Scientist: What stands out on this target is a phenylalanine on one of its helices, held by several of the binder's side chains at once. The target is dolichyl-phosphate mannose synthase from Myxococcota, an enzyme that makes a lipid-linked mannose donor, and the binder is a small helical protein.
Target sequence: MTHALRDARHENARGADAGGADTSDGRAEARTPSTVPTPMPFTPGQPLASTWLSRACVIVPALDAERTLPSVIQSLRASLPFLADAILVIDDGSRDRTASVAARLGCEVLSHGKNRGKGAALRAGLSTALARGCEVALTVDADGQHPGEDACRVMLASDDPEALVLGIRDLDRAGAPKKNRFSNGISNMFLSRFAGRALRDTQCGLRRYPVRRTLALGARGEGYDFEGEILLRAAWAGVTIVEEPIQVLYPEDRVTHFHVVRDPFRIVRTVVAALGERGLRG
Starting binder sequence: MSDERREKLLRKLEVEIQFLRKTVKDDDDDDRFFLNVFLSFIFFLLRQLPRIPGDDNDDLFEEVADVVKEILRMMYRFLDDDDDDDDKKKR

Predicted structure:
Amino acid sequence: MTHALRDARHENARGADAGGADTSDGRAEARTPSTVPTPMPFTPGQPLASTWLSRACVIVPALDAERTLPSVIQSLRASLPFLADAILVIDDGSRDRTASVAARLGCEVLSHGKNRGKGAALRAGLSTALARGCEVALTVDADGQHPGEDACRVMLASDDPEALVLGIRDLDRAGAPKKNRFSNGISNMFLSRFAGRALRDTQCGLRRYPVRRTLALGARGEGYDFEGEILLRAAWAGVTIVEEPIQVLYPEDRVTHFHVVRDPFRIVRTVVAALGERGLRG
Amino acid sequence: MSDERREKLLRKLEVEIQFLRKTVKDDDDDDRFFLNVFLSFIFFLLRQLPRIPGDDNDDLFEEVADVVKEILRMMYRFLDDDDDDDDKKKR
């Protein structure tokens, strides 16, 4: 955490140290005052590619996450300070105080009223991000498995705002249960085969999405199959996919809603339907 | 030609799945239930294969069949991986 945070703050400090190009000295009346220092991880005066970071947001799908959400939000704000005010929590019908906790933390909250599934939550979050003019959205689970340093690594892993960036875990090193490793392996093998490229962790929820292009893929899955369906459709559409190694934690108080049997089954059914649709378009 | 090849592949997969089903039936109850759900899923995929139109979709048919084969291999490896449960710290 501290090294990734220091790198992000160090890049901002280098931009400030490069303040010899400081535009605050200019006759700025014809210029918009661009002197407000938003904590962005790019060098001032860079071309358009760096400005897309100012049009980014974080989407946190949450279900019954009142206990873990505060530390997740705090870690994101510490590691990605330029997104501290751009966090959208999607409350997917929590029965606990998830929505009120998110609101007290100062996050924008979208509540579904009842559980519709992670795919529906992510789709709603991406649609909201598009409406806010975001080009890029970082998705982070509310279960505390991913430190903010890894979220920062995923956010910054590619200079291409049209790239889909995937956090990839080492489940063996993380000590994941045998059945979780098997289910993940099935998903990875299946999706890699039909996507036509190797995909090393198809079930990780820590991702950076190109917002408009991702919505245009038309993924329809309501549960965890949405995240797998996106990978398949992205690969077929020629979206650049970048895989960034990340750490994963198995804290004792984690809350998980992934079902090691049902959710891979939904993923495979969704892939079969998408393949049938693609064959008919021939 | 592709219809006969498809039918022969389907019969081979069905034989392998029936053999695995017997092996899973003799395993412990937790792993048996877990793997039976994936077996049911494989049977579902097999029932979709004949519905794939023949001419321009032979590659799709073979890709799905190969995925079924790989899942079967992974299930056999899972069944052979007994000692990992003993290795999990007795808490």
What surrounds that phenylalanine?

Colleague: It is the target's Phe182. Numbers up to 91 below are the binder's, and those from 178 up are the target's. Helix 2 of the binder brings Phe34, Leu35 and Phe38 to Phe182, and helix 3 brings Met75 and Phe78. Around it the target shows more greasy residues, such as Ile186, Phe194 and Val268, and positive ones: Lys178, Lys179, Arg193 and Arg269. All of this, contacts and verdicts alike, is a prediction model's picture of the interface and not a laboratory result, so whether any of these designs really binds is unknown.

Scientist: Start on helix 2, with Phe34 to Arg. The phenylalanine lies against the target's Lys179, Phe182, Val260 and Val261. What does the replacement do?

Colleague: Predicted affinity decreases sharply, so the starting design stays the best design so far. The model no longer settles on a reliable placement for the mutant, so there are no new contacts to read. A likely reason is that arginine puts a positive charge beside Lys179 and gives up a greasy ring among greasy neighbors.

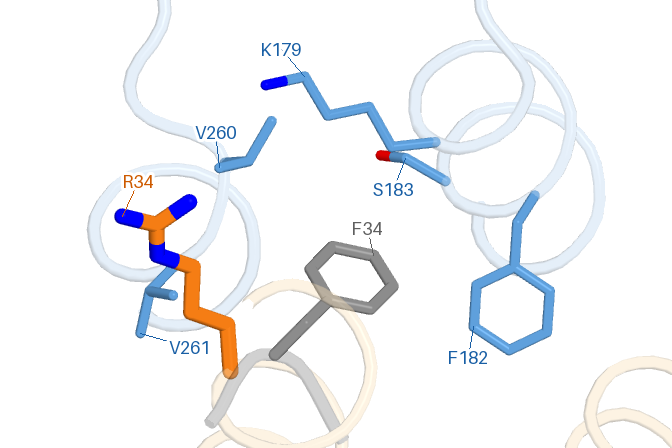
Binder Phe34 (gray) replaced by Arg (orange), with the target's Lys179, Phe182, Ser183, Val260 and Val261 in blue. Here and below, any dashes link polar atoms that lie close in one sampled model; the text counts only contacts that most of the models share.

Scientist: One turn along the same helix, Phe38 touches the target's Phe182, Ile186, Val261 and Pro264. What about Phe38 to Val, which stays greasy but is much smaller?

Colleague: This mutant scores far below the best design so far, which is kept. Again the predicted complex has no dependable arrangement. Valine probably leaves too little surface to cover what the ring covered.

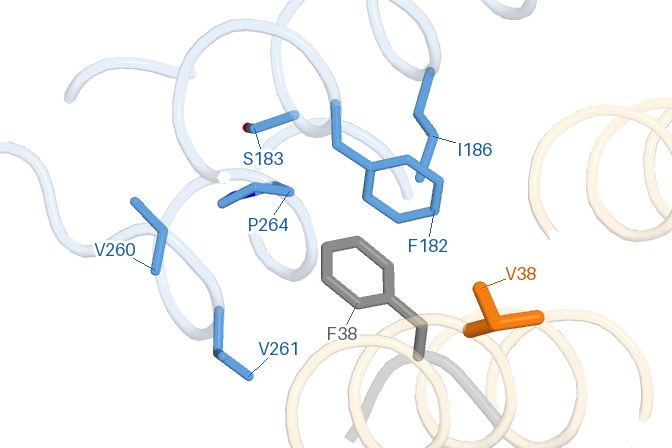
Binder Phe38 replaced by Val, near the target's Phe182, Ser183, Ile186, Val260, Val261 and Pro264.

Scientist: Next, three replacements together: Phe34 to Gln, Phe38 to Met and Val67 to Trp. The two phenylalanines have the contacts we just covered. Val67, on helix 3, touches the target's Met189, Phe190, Arg193 and Phe194.

Colleague: The triple mutant is expected to be a much weaker binder, and the starting design remains the one to build on. Its pose is also too uncertain to interpret. Both helix 2 replacements remove an aromatic ring, which may contribute, but the three changes can't be separated. In particular, this says nothing firm about tryptophan at 67.

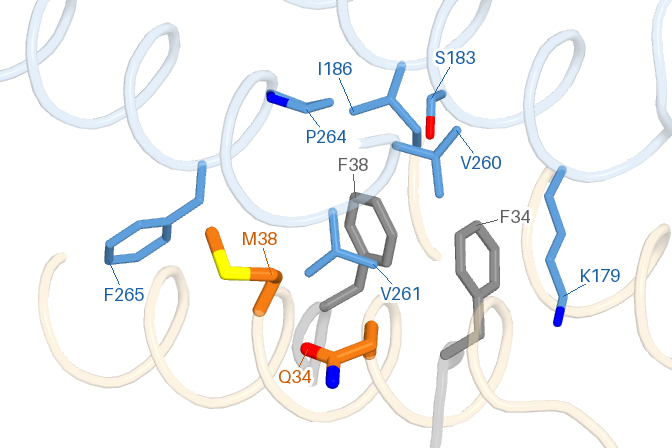
Binder Phe38 to Met and Phe34 to Gln, laid onto the earlier design's pose, with the target's Lys179, Ser183, Ile186, Val260, Val261, Pro264 and Phe265.

Scientist: On helix 3, Glu63 forms a salt bridge with the target's Arg193 and also touches Phe194. What happens with Glu63 to Lys, which reverses the charge?

Colleague: Predicted affinity increases, and this mutant becomes the best design so far. Lys63 keeps the contact with Phe194 but loses the salt bridge. Leu35 also loses Phe182, and Val67 loses Phe194. The contacts don't explain the gain: on charge alone, lysine facing arginine looks like the poorer choice.

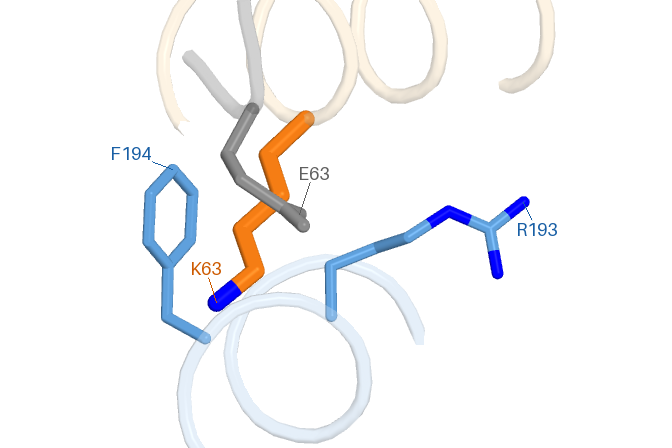
Binder Glu63 replaced by Lys, beside the target's Arg193 and Phe194.

Scientist: Building on that, Met74 on helix 3 rests on the target's Phe182, Gly185 and Ile186. How does Met74 to Arg fare?

Colleague: It scores above the best design so far and takes its place. Arg74 now touches the target's Ile186 and Met189. Elsewhere, Phe38 gains Ser183, Phe41 trades Phe265 for Phe190, Phe44 gains Val268 and Phe34 loses Val261. One plausible reading is that arginine's long carbon chain covers greasy residues while its charge stays in water.

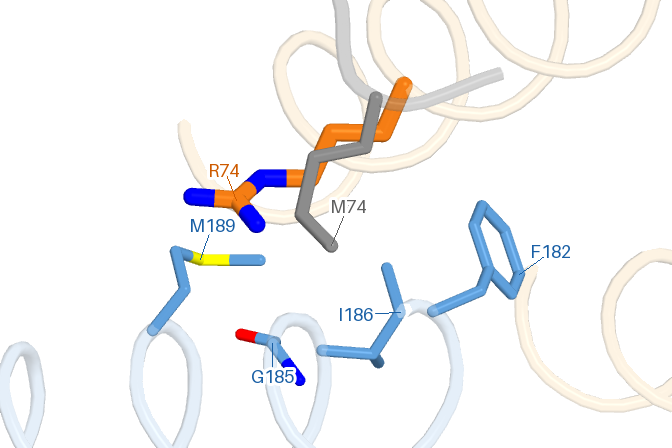
Binder Met74 replaced by Arg, near the target's Phe182, Gly185, Ile186 and Met189.

Scientist: The neighboring Met75 touches only the target's Phe182. Is Met75 to Val a small enough change to pass?

Colleague: No, the mutant is expected to be a far weaker binder, and the Arg74 design is kept. Val75 still touches Phe182, but the whole pose shifts. Phe34 gives up Lys179 for Val261, Phe38 loses both Phe182 and Ser183, and Phe41 picks up Phe265. Valine is shorter than methionine, so it may fill the space against Phe182 less well.

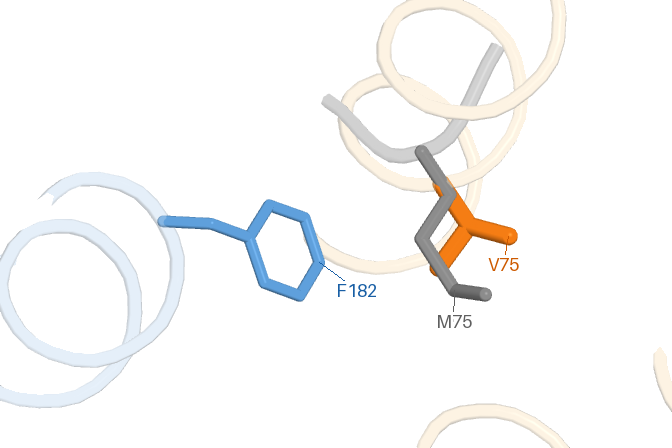
Binder Met75 replaced by Val, against the target's Phe182.

Scientist: Now another set of three: Asp27 to Thr, Phe41 to Met and Asp82 to Ala. Asp27 sits in a loop with no steady contact. Phe41, on helix 2, touches the target's Phe190 and Val268. Asp82, on helix 3, forms a salt bridge with Lys178.

Colleague: Together they raise the predicted affinity, and the triple mutant is the new best design so far. Met41 touches Pro264 and Val268, Thr27 still touches nothing steadily, and Ala82 has lost the salt bridge. Around them, Phe44 gains Arg269, Gln48 gains Val272 and Lys63 gains Arg193, while Ile71 loses Met189. Flexible methionine may suit the uneven greasy surface at 41, but no single replacement can take the credit.

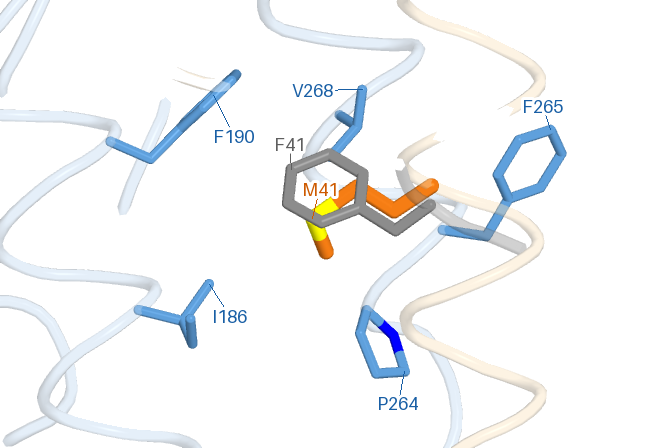
Binder Phe41 replaced by Met, with the target's Ile186, Phe190, Pro264, Phe265 and Val268.

Scientist: Three more at once: Ser40 to Ala, Phe44 to Val and Glu70 to Gln. Ser40 only grazes the target's Phe265. Phe44 covers Phe265, Val268, Arg269 and Val272, and Glu70 on helix 3 touches Met189.

Colleague: This mutant scores below the best design so far, which doesn't change. Ala40 makes a fuller contact with Phe265 and Gln70 keeps Met189, but Val44 reaches only Val268. The lost coverage at 44 is the clearest difference in the contacts, and valine's smaller size would account for it. Still, the three were only tried together.

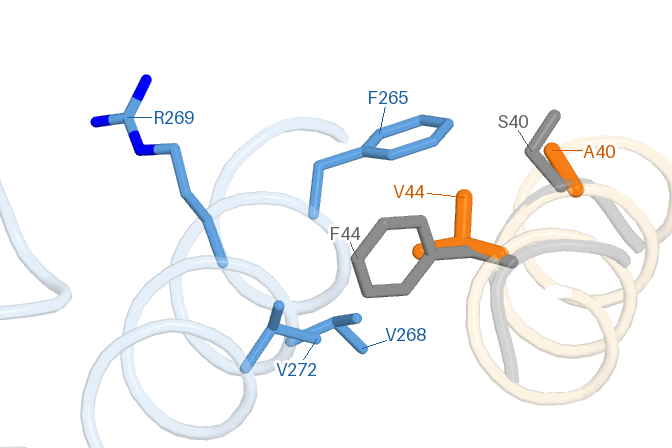
Binder Phe44 to Val and Ser40 to Ala, near the target's Phe265, Val268, Arg269 and Val272.

Scientist: Toward the end of helix 3, Phe78 lies against the target's Lys178, Lys179 and Phe182. What if it goes from Phe78 to Met?

Colleague: Predicted affinity decreases by a wide margin, and the replacement is dropped. Met78 holds on to Phe182 but loses both lysines. An aromatic ring can sit favorably against positive charges in a way methionine can't, which is a reasonable guess at the cause.

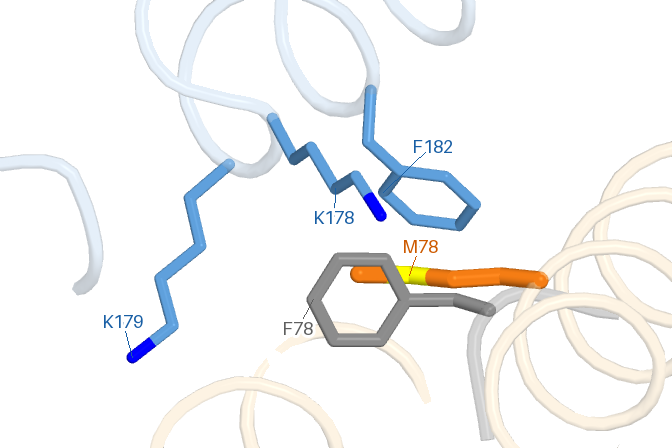
Binder Phe78 replaced by Met, beside the target's Lys178, Lys179 and Phe182.

Scientist: Back to Phe44 by itself, with its four contacts at the target's Phe265, Val268, Arg269 and Val272. Does Phe44 to Tyr, which adds a hydroxyl, matter?

Colleague: The mutant scores level with the best design so far, so nothing is carried forward. Tyr44 touches the same four residues. The ring is retained, and the added hydroxyl appears to bring neither benefit nor harm.

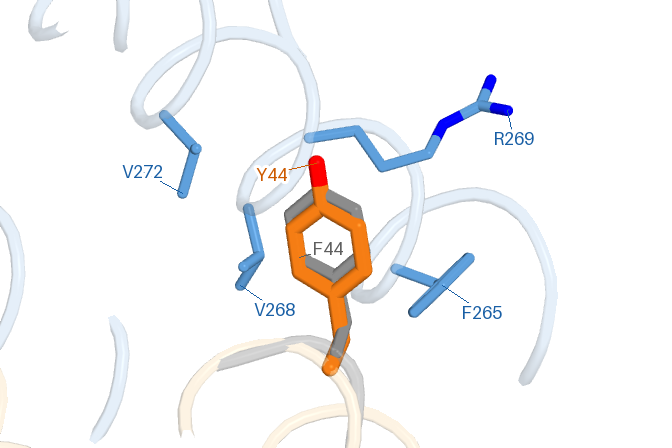
Binder Phe44 replaced by Tyr, with the target's Phe265, Val268, Arg269 and Val272.

Scientist: Asp81, also near the end of helix 3, has no steady contact with the target. Asp81 to Glu keeps the charge and adds length. Does that help?

Colleague: Predicted affinity is essentially unchanged, and the best design so far stands. Glu81 does touch Lys178, and its backbone forms a hydrogen bond to that residue, while Lys63 loses Phe194. The gain and the loss may offset each other, though the contacts alone can't show that.

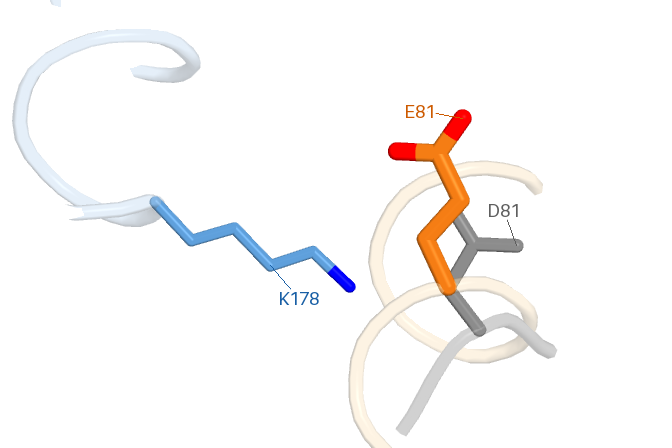
Binder Asp81 replaced by Glu, near the target's Lys178.

Scientist: In the current design Phe38 touches the target's Phe182, Ser183 and Ile186. What does Phe38 to Tyr do?

Colleague: It is expected to bind about as strongly as before, so phenylalanine stays. Tyr38 touches Phe182, Ile186 and Pro264 and forms a hydrogen bond to Ser183. Asp30 also gains a salt bridge with Lys179. The ring survives, which probably explains why nothing is lost, but the extra polar contacts bring no clear predicted gain.

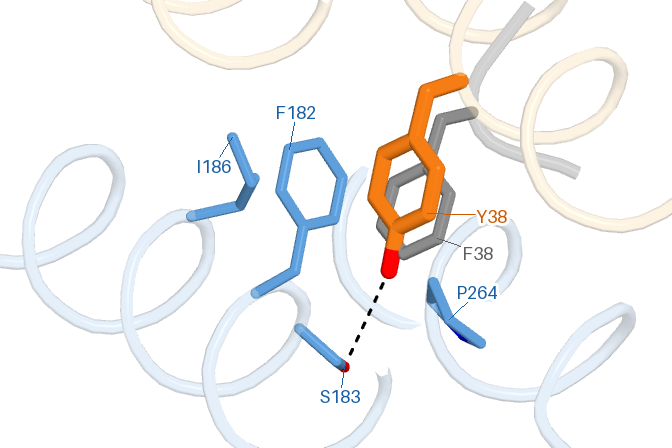
Binder Phe38 replaced by Tyr, with the target's Phe182, Ser183, Ile186 and Pro264.

Scientist: Asp85 lies in the acidic stretch near the binder's end, without a steady target contact. What about a large greasy residue there, Asp85 to Phe?

Colleague: There is no clear change in predicted affinity, and the replacement isn't kept. Phe85 finds no steady contact either, so a greasy side chain here has little to act on.

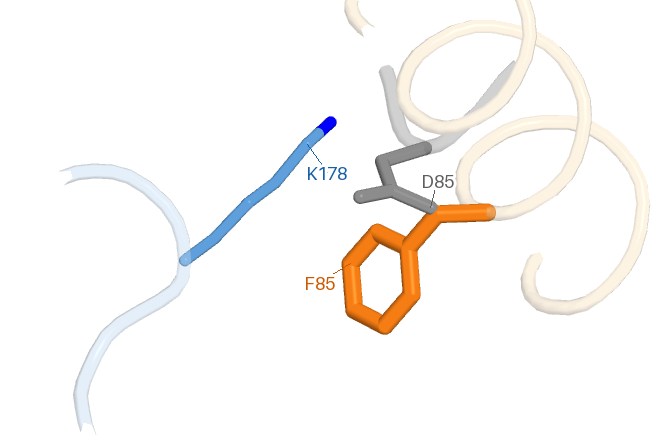
Binder Asp85 replaced by Phe, with the target's Lys178 nearby.

Scientist: Asp3, on helix 1, is also out of contact with the target. And Asp3 to Ile?

Colleague: That mutant scores about even with the best design so far, which is retained. Ile3 touches nothing on the target. Asp30 gains a salt bridge with Lys179, but nothing in the contacts links that to position 3.

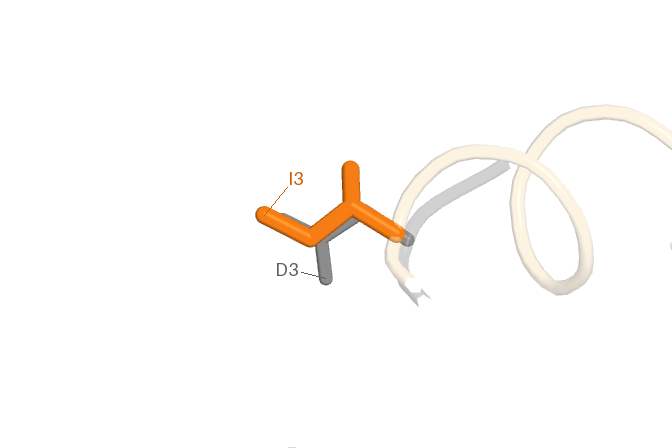
Binder Asp3 replaced by Ile, with the old binder laid onto the new pose and no target residue close enough to draw.

Scientist: Return to position 74, where the arginine now touches the target's Phe182 and Ile186. How does Arg74 to Ile, greasy and shorter, compare?

Colleague: It is expected to be a much weaker binder, so Arg74 stays. Ile74 touches the same two residues, and Ile71 even gains Met189, so the contact list doesn't explain the drop. What isoleucine lacks is arginine's length and charge, and one or both may matter here.

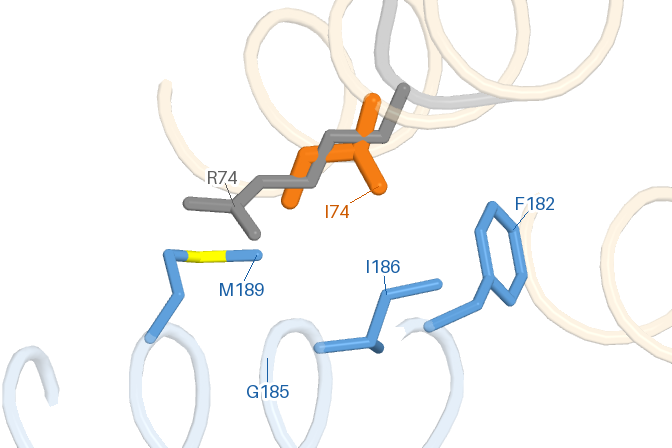
Binder Arg74 replaced by Ile, near the target's Phe182, Gly185, Ile186 and Met189.

Scientist: Phe19 is on helix 1, away from the target. Phe19 to Glu swaps a greasy ring for a negative charge. Does the interface notice?

Colleague: Not in any clear way: predicted affinity holds steady, and the best design so far is unchanged. Glu19 makes no steady contact, as Phe19 made none. Distance from the target is the simplest explanation.

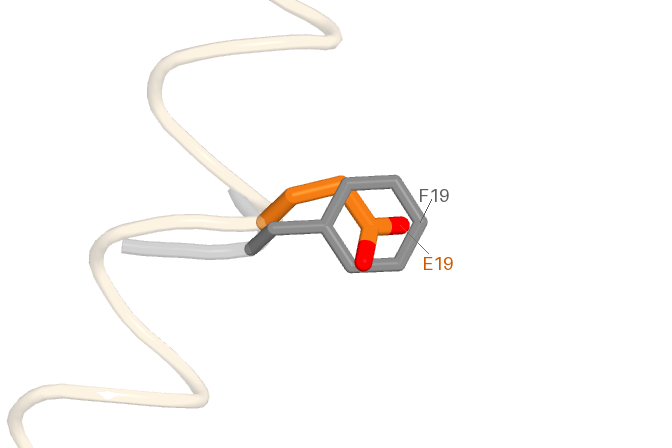
Binder Phe19 replaced by Glu, with no target residue close enough to draw.

Scientist: And Phe38 to Leu? The phenylalanine still touches the target's Phe182, Ser183 and Ile186, and leucine is greasy but has no ring.

Colleague: The mutant scores far below the best design so far and is set aside. Leu38 touches only Phe182. Tyrosine held its ground at this position while leucine and valine did not, so the aromatic ring itself seems to be what counts.

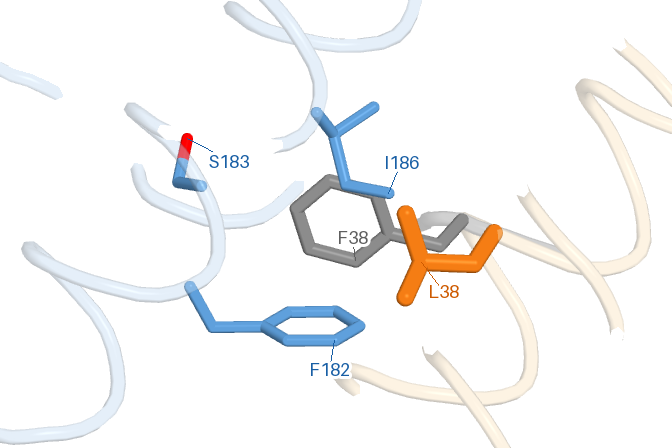
Binder Phe38 replaced by Leu, beside the target's Phe182, Ser183 and Ile186.

Scientist: Which design ends up as the overall best, then?

Colleague: The one carrying Glu63 to Lys, Met74 to Arg, Asp27 to Thr, Phe41 to Met and Asp82 to Ala. It is predicted to be a far stronger binder than the starting design, and its modelled interface is confident.
Final binder sequence: MSDERREKLLRKLEVEIQFLRKTVKDTDDDDRFFLNVFLSMIFFLLRQLPRIPGDDNDDLFEKVADVVKEILRRMYRFLDDADDDDDKKKR

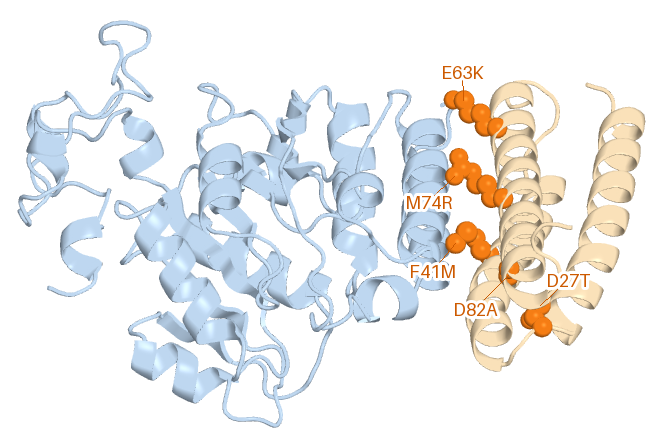
The whole final complex, target in pale blue and binder in pale orange, with the side chains that differ from the start as orange spheres.

Scientist: What does this target want from a binder?

Colleague: The predictions favor aromatic rings around the target's Phe182. Position 38 needs one: phenylalanine and tyrosine do equally well, while valine and leucine fail badly. Position 78 favors phenylalanine over methionine, next to Lys178 and Lys179. Position 34 favors phenylalanine, and arginine is a poor substitute. At 75, methionine is preferred to the shorter valine.

Scientist: And farther along the two helices?

Colleague: At 44, phenylalanine and tyrosine are equivalent, covering Phe265, Val268, Arg269 and Val272. Valine looks too small, though it was only tried alongside other changes. Methionine at 41 belongs to a favorable set, but its own share is unknown. Position 74 favors arginine over both methionine and isoleucine, and 63 favors lysine over glutamate, even at the cost of a salt bridge with Arg193.

Scientist: So what should a designer avoid?

Colleague: Avoid trimming or charging the side chains that cover Phe182, and don't assume that a greasy residue can replace a ring. Be wary of counting contacts, too: an added hydrogen bond or salt bridge often brought no clear predicted gain. Changes at 3, 19 and 85, away from the interface, made no clear difference, so the predictions favor spending effort on the two helices that face the target.